Target, a Bacillaceae membrane fusion protein with a biotin-lipoyl-like domain (possibly that domain alone): MYFDVVLSPFYGEIERVSIKGESRIYEWEPLFTIKTADGMVKTIQTGISGEIQSLEVQEGDQVIPGMVLAYVKEDLFATGTE

Starting antibody Fv: VH: QVQLQQSDAELVKPGASVKISCKASGYNLYRIAMHWVKQKPEQGLEWIGYILLVLGTIKYNEKFKGKATLTADKSSSTAYMQLNSLTSEDSAVYFCKMNSSFYWGQGTTLTVSS VL: DIVMTQSQKFMSTSLGNRVSVTCKASQNIGNRVAWFQQKPGQSPKTLIYSASNRFSGVPDRFTGSGSGTDFTLTINNVQSEDLAEYFCQQSYSEHLTFGGGTKLEIK

Numbering runs sequentially along each chain, not by an antibody scheme. Binder residues are marked heavy or light, and unmarked residues belong to the target. All structures and changes in binding were predicted, and none was measured.

The site mixed acidic and aromatic side chains. On the loop from Tyr26 to Glu29, heavy Val54 and Leu55 lay against Tyr26, heavy His35 hydrogen-bonded to Glu27, and heavy Tyr50 and light Glu94 rested on Trp28. Light Arg32 formed salt bridges with the strand residues Asp4 and Glu74, while several heavy-chain residues met Phe77. Each variant was built on the template, the best design up to that point.

Against the target, the heavy S100D + light S50H variant was predicted to perform worse than the template. Heavy Ser100 in CDR-H3 had grazed Glu27, Ser49 and Asp75, and light Ser50 in CDR-L2 had grazed Asp4 and Glu74. The variant could not be placed reliably. Larger side chains may have fitted poorly, particularly an aspartate among acids.

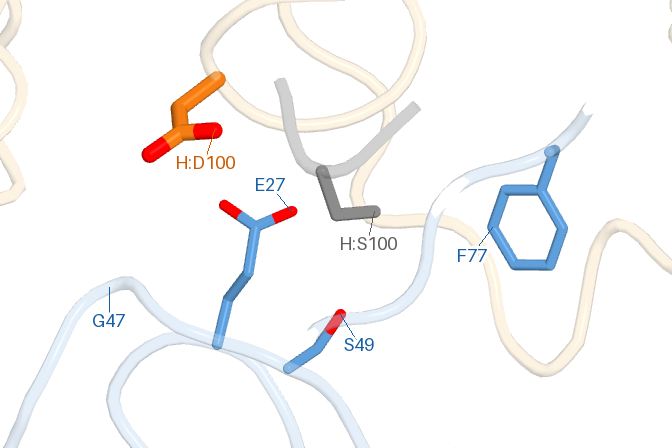
Heavy S100D overlaid on the template's pose near Glu27, Ser49 and Phe77, with the old side chain gray, the new one orange and target residues blue. These views use one predicted model apiece and draw its polar contacts as dashes; only those that persist from model to model count as bonds in the text.

If tested, heavy Y50F + light N31D would be expected to come out about level with the template. Heavy Phe50 in CDR-H2 lay against Trp28 as the tyrosine had, suggesting that the hydroxyl was dispensable. Light position 31 in CDR-L1 lost only a faint contact with Asp4. Neither edit was kept.

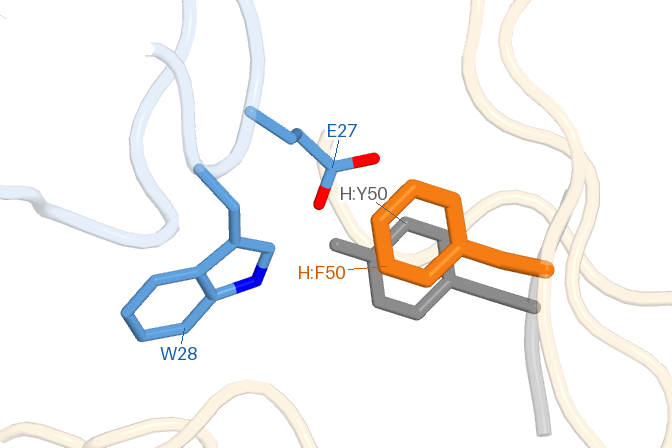
Heavy Y50F beside Glu27 and Trp28.

Modeling suggested that, with heavy R31I + heavy F102Y + light S93I, the binder lost affinity. Heavy Arg31 in CDR-H1 had leaned on Tyr26, close to the like-charged Arg24. Heavy Phe102 had brushed Glu74 and Leu76, and light Ser93 had brushed Trp28. Removing the charge conflict brought no net benefit, and without a dependable pose the cause stayed unclear.

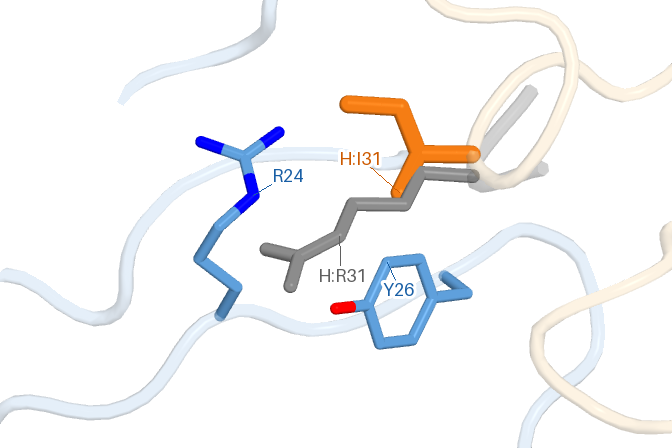
Heavy R31I overlaid on the template's pose near Arg24 and Tyr26.

Put simply, heavy N28D + heavy N99G + light E94N was predicted to make the binder stick less tightly. Heavy Asn28 had made no lasting contact, heavy Asn99 had just reached Glu27, and light Glu94 in CDR-L3 had rested on Trp28. No clear binding arrangement emerged. Glycine may have loosened CDR-H3, but the edits could not be separated.

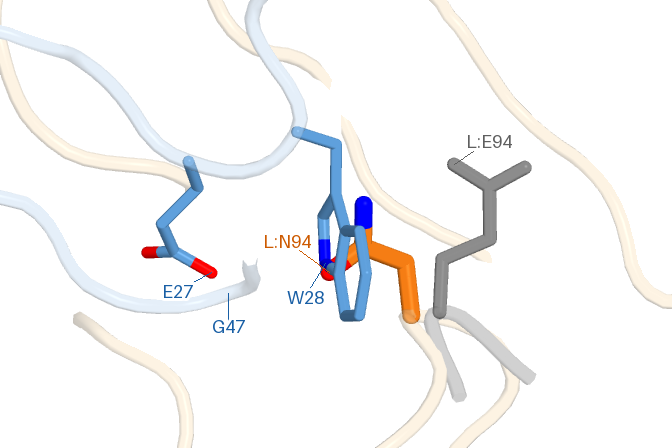
Light E94N overlaid on the template's pose near Glu27, Trp28 and Gly47.

The complex with the heavy A33I + heavy S101I variant was computed to be weaker than the template's. Heavy Ala33 in CDR-H1 had sat against Glu27, and heavy Ser101 in CDR-H3 against Phe77. The new pose was uncertain, though a branched hydrocarbon could plausibly have crowded Glu27 while offering its carboxylate no partner.

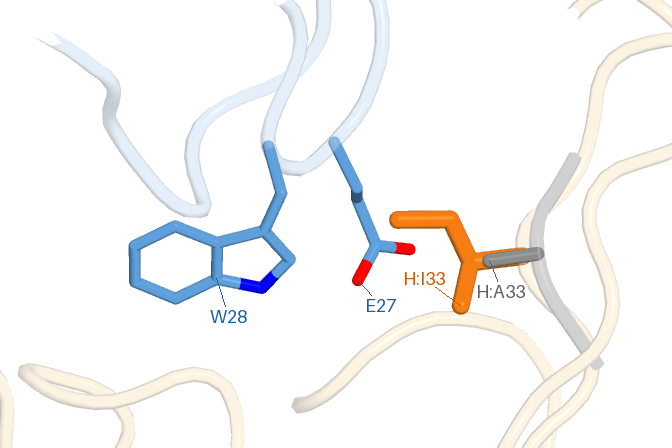
Heavy A33I overlaid on the template's pose near Glu27 and Trp28.

With heavy Y50Q + heavy N99T, predicted affinity decreased relative to the template, and the variant found no well-defined pose. Heavy Asn99 had touched Glu27 only lightly, whereas heavy Tyr50 had lain against Trp28. Since phenylalanine had been tolerated there, loss of the aromatic ring was a reasonable suspect.

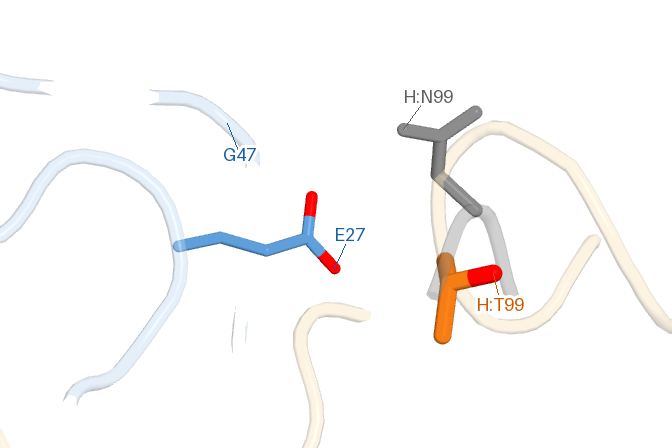
Heavy N99T overlaid on the template's pose near Glu27 and Gly47.

The heavy L52N + heavy S100N variant was predicted to perform worse than the template. Heavy Leu52 in CDR-H2 had skimmed Tyr26 and Glu27, and heavy Ser100 had sat near Glu27, Ser49 and Asp75. Again the placement was unreliable. Both aspartate and neutral asparagine at heavy 100 had now appeared in weaker variants, hinting at limited room rather than charge alone.

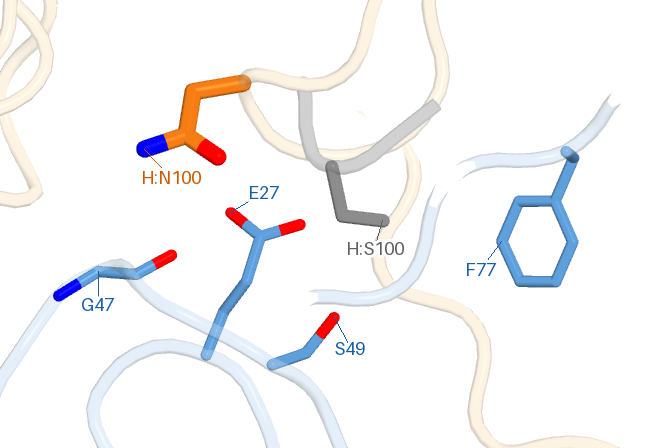
Heavy S100N overlaid on the template's pose near Glu27, Ser49 and Phe77.

In a test, heavy S101R + light G30F + light E94S would be expected to come out ahead of the template. Heavy Arg101 traded the serine's contact with Phe77 for salt bridges to Asp4 and Glu74. In CDR-L1, where glycine had made no stable contact, light Phe30 covered Leu7, Pro9, Pro65 and Gly66, a largely nonpolar patch suited to a ring. Light Ser94 still met Trp28, without bringing a negative charge to an acidic site.

Elsewhere, heavy Ser100 gained side-chain and backbone hydrogen bonds to Glu27, and light Ser50 gained one to Asp4. No single edit could be credited, and all three entered the template.

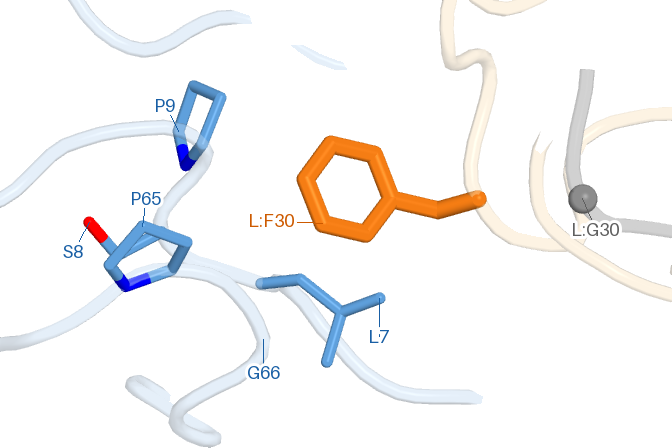
Light G30F with Leu7, Ser8, Pro9, Pro65 and Gly66.

Modeling indicated that, with heavy Y30T + light Y92L, the binder gained affinity. Heavy position 30 in CDR-H1 held no consistent contact before or after. In CDR-L3, light Tyr92 had rested on Pro9, while the leucine only grazed Trp28. Heavy Met98 newly met Phe77, but the contacts did not clearly explain the gain. Both edits were carried forward.

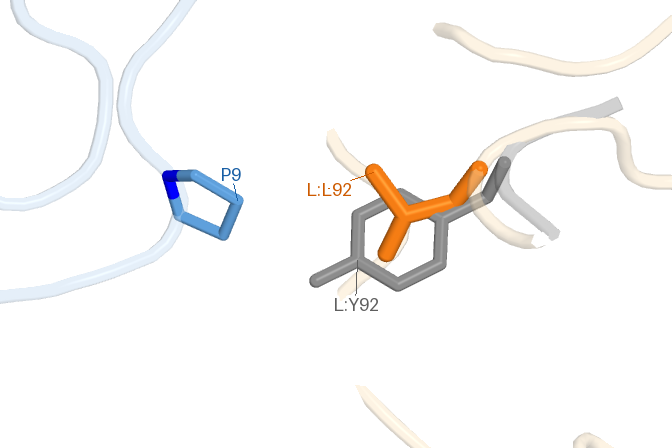
Light Y92L beside Pro9.

In the prediction, light R32N + light S94F made the binder stick far less tightly. Light Arg32 in CDR-L1 had formed a salt bridge with Asp4, and the shorter, neutral asparagine held no lasting contact. Light Phe94 lay against Trp28 as the serine had. The lost charge pair was the likelier cause, although the bulkier ring could have contributed.

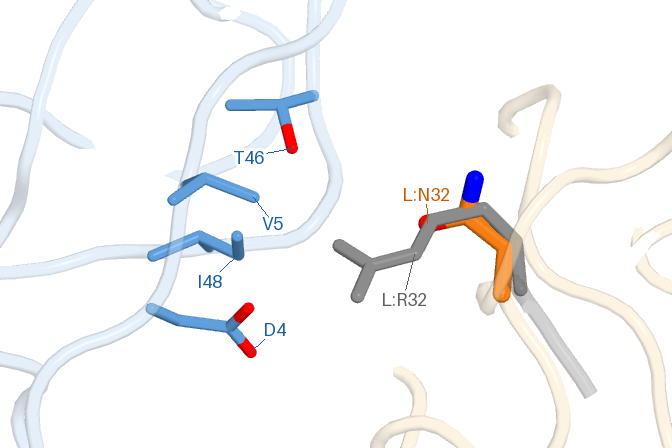
Light R32N near Asp4, Val5, Thr46 and Ile48.

The complex with the heavy Y50Q + light S94T variant was computed to be far weaker than the template's. Both original residues had pressed on Trp28, and the variant gave no trustworthy pose. Glutamine at heavy 50 had again accompanied a loss, strengthening the case for a ring there, though it was never tried alone.

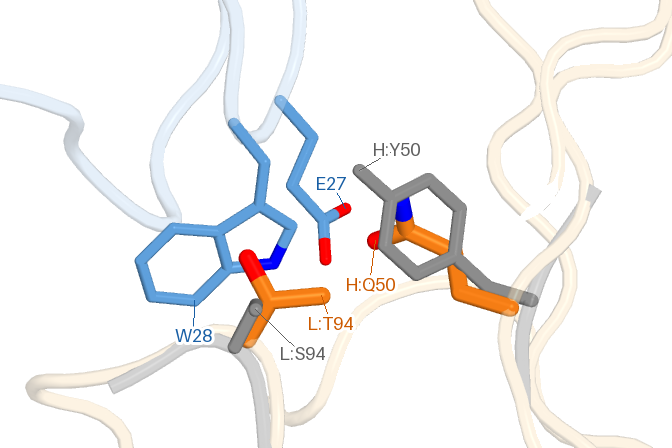
Light S94T and heavy Y50Q overlaid on the template's pose near Glu27 and Trp28.

With heavy N99R + light S91A, predicted affinity increased relative to the template. Heavy Asn99 had by then been hydrogen-bonding to Glu27. The longer arginine instead lay along Asp75 and hydrogen-bonded to its backbone, and its positive charge probably suited the acidic surroundings. Light position 91 in CDR-L3 only skimmed Trp28 as either residue. The pair joined the template.

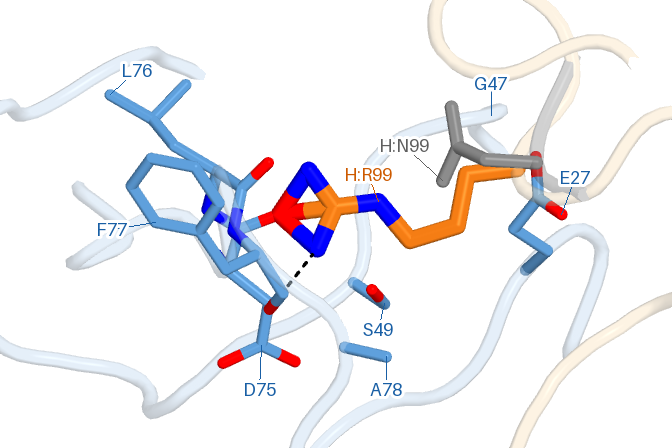
Heavy N99R with Glu27, Asp75, Leu76 and Phe77.

Against the target, the heavy L52Q + heavy R99G + light A91S variant was predicted to perform worse than the template. Heavy Gly99 gave up the hold on Asp75 and merely brushed Glu27, while the other two positions kept their faint contacts. Heavy Arg31 gained contact with Arg24, and the heavy Ala33 backbone bonded to Glu27, but these apparently did not compensate.

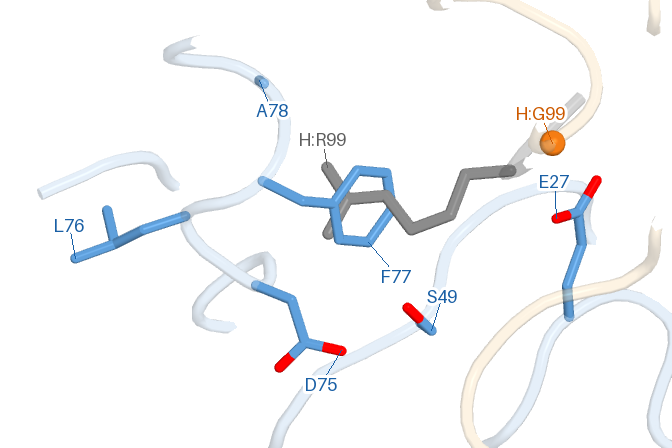
Heavy R99G near Glu27, Asp75 and Phe77.

If tested, heavy I32T + heavy M34I would be expected to finish roughly level with the template. In CDR-H1, heavy Ile32 no longer had a stable contact, and threonine added a hydrogen bond to Glu27. Heavy position 34 stayed out of the interface. The heavy Ala33 backbone and heavy Arg99 also engaged Glu27. These bonds may have only repaid the cost of displacing water from the acid, and the template stood.

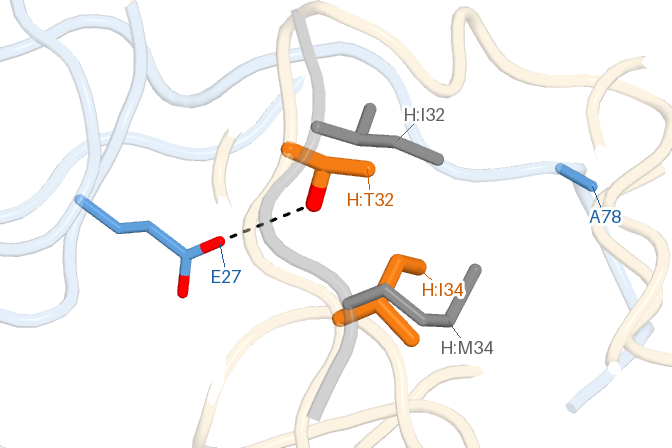
Heavy I32T and heavy M34I near Glu27 and Ala78.

Modeling suggested that, with heavy L52Q + heavy L53A + light A91S, the binder lost affinity. Heavy position 52 still skimmed Tyr26 and Glu27, heavy 53 made no persistent contact either way, and light 91 still grazed Trp28. Heavy His35 even gained packing and a hydrogen bond with Trp28, so the contacts left the loss unexplained. Heavy L52Q and light A91S also occurred in the heavy R99G variant, whose decline therefore could not be pinned on the arginine alone.

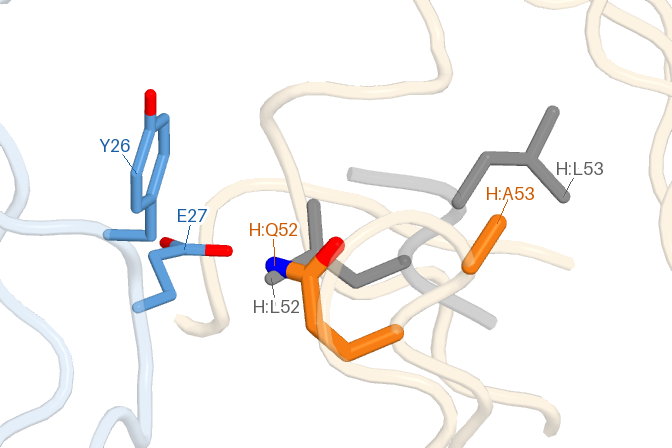
Heavy L52Q and heavy L53A near Tyr26 and Glu27.

The best design overall carried heavy Y30T + N99R + S101R and light G30F + S91A + Y92L + E94S. It was predicted to bind far better than the starting antibody, with moderate confidence in the modeled interface.

Final sequence: VH: QVQLQQSDAELVKPGASVKISCKASGYNLTRIAMHWVKQKPEQGLEWIGYILLVLGTIKYNEKFKGKATLTADKSSSTAYMQLNSLTSEDSAVYFCKMRSRFYWGQGTTLTVSS VL: DIVMTQSQKFMSTSLGNRVSVTCKASQNIFNRVAWFQQKPGQSPKTLIYSASNRFSGVPDRFTGSGSGTDFTLTINNVQSEDLAEYFCQQALSSHLTFGGGTKLEIK

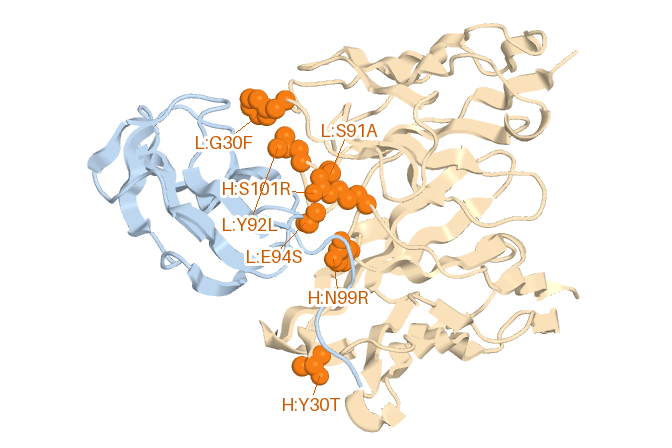
The whole final complex, with the target pale blue, the binder pale orange and side chains that differ from the start as orange spheres.

For this target, the predictions favored long, positively charged side chains facing the acids: heavy Arg101 at Asp4 and Glu74, light Arg32 at Asp4 and the Val5 backbone, and heavy Arg99 along Asp75. Small serines supplied hydrogen bonds, from heavy 100 to Glu27 and from light 50 to Asp4. Rings suited light 30, over the patch around Pro9 and Pro65, and heavy 50, against Trp28 alongside light Ser94. Heavy Val54 and Leu55 gave nonpolar cover to Tyr26, and heavy Phe102 lay against Glu74 and Leu76.

The predictions disfavored variants that removed the charge at light 32 or the ring at heavy 50, enlarged heavy Ala33 or Ser100, or put a polar amide in place of heavy Leu52. Extra hydrogen bonds to Glu27 did not by themselves ensure a predicted gain. Because every variant combined edits, these preferences remained inferences about individual positions.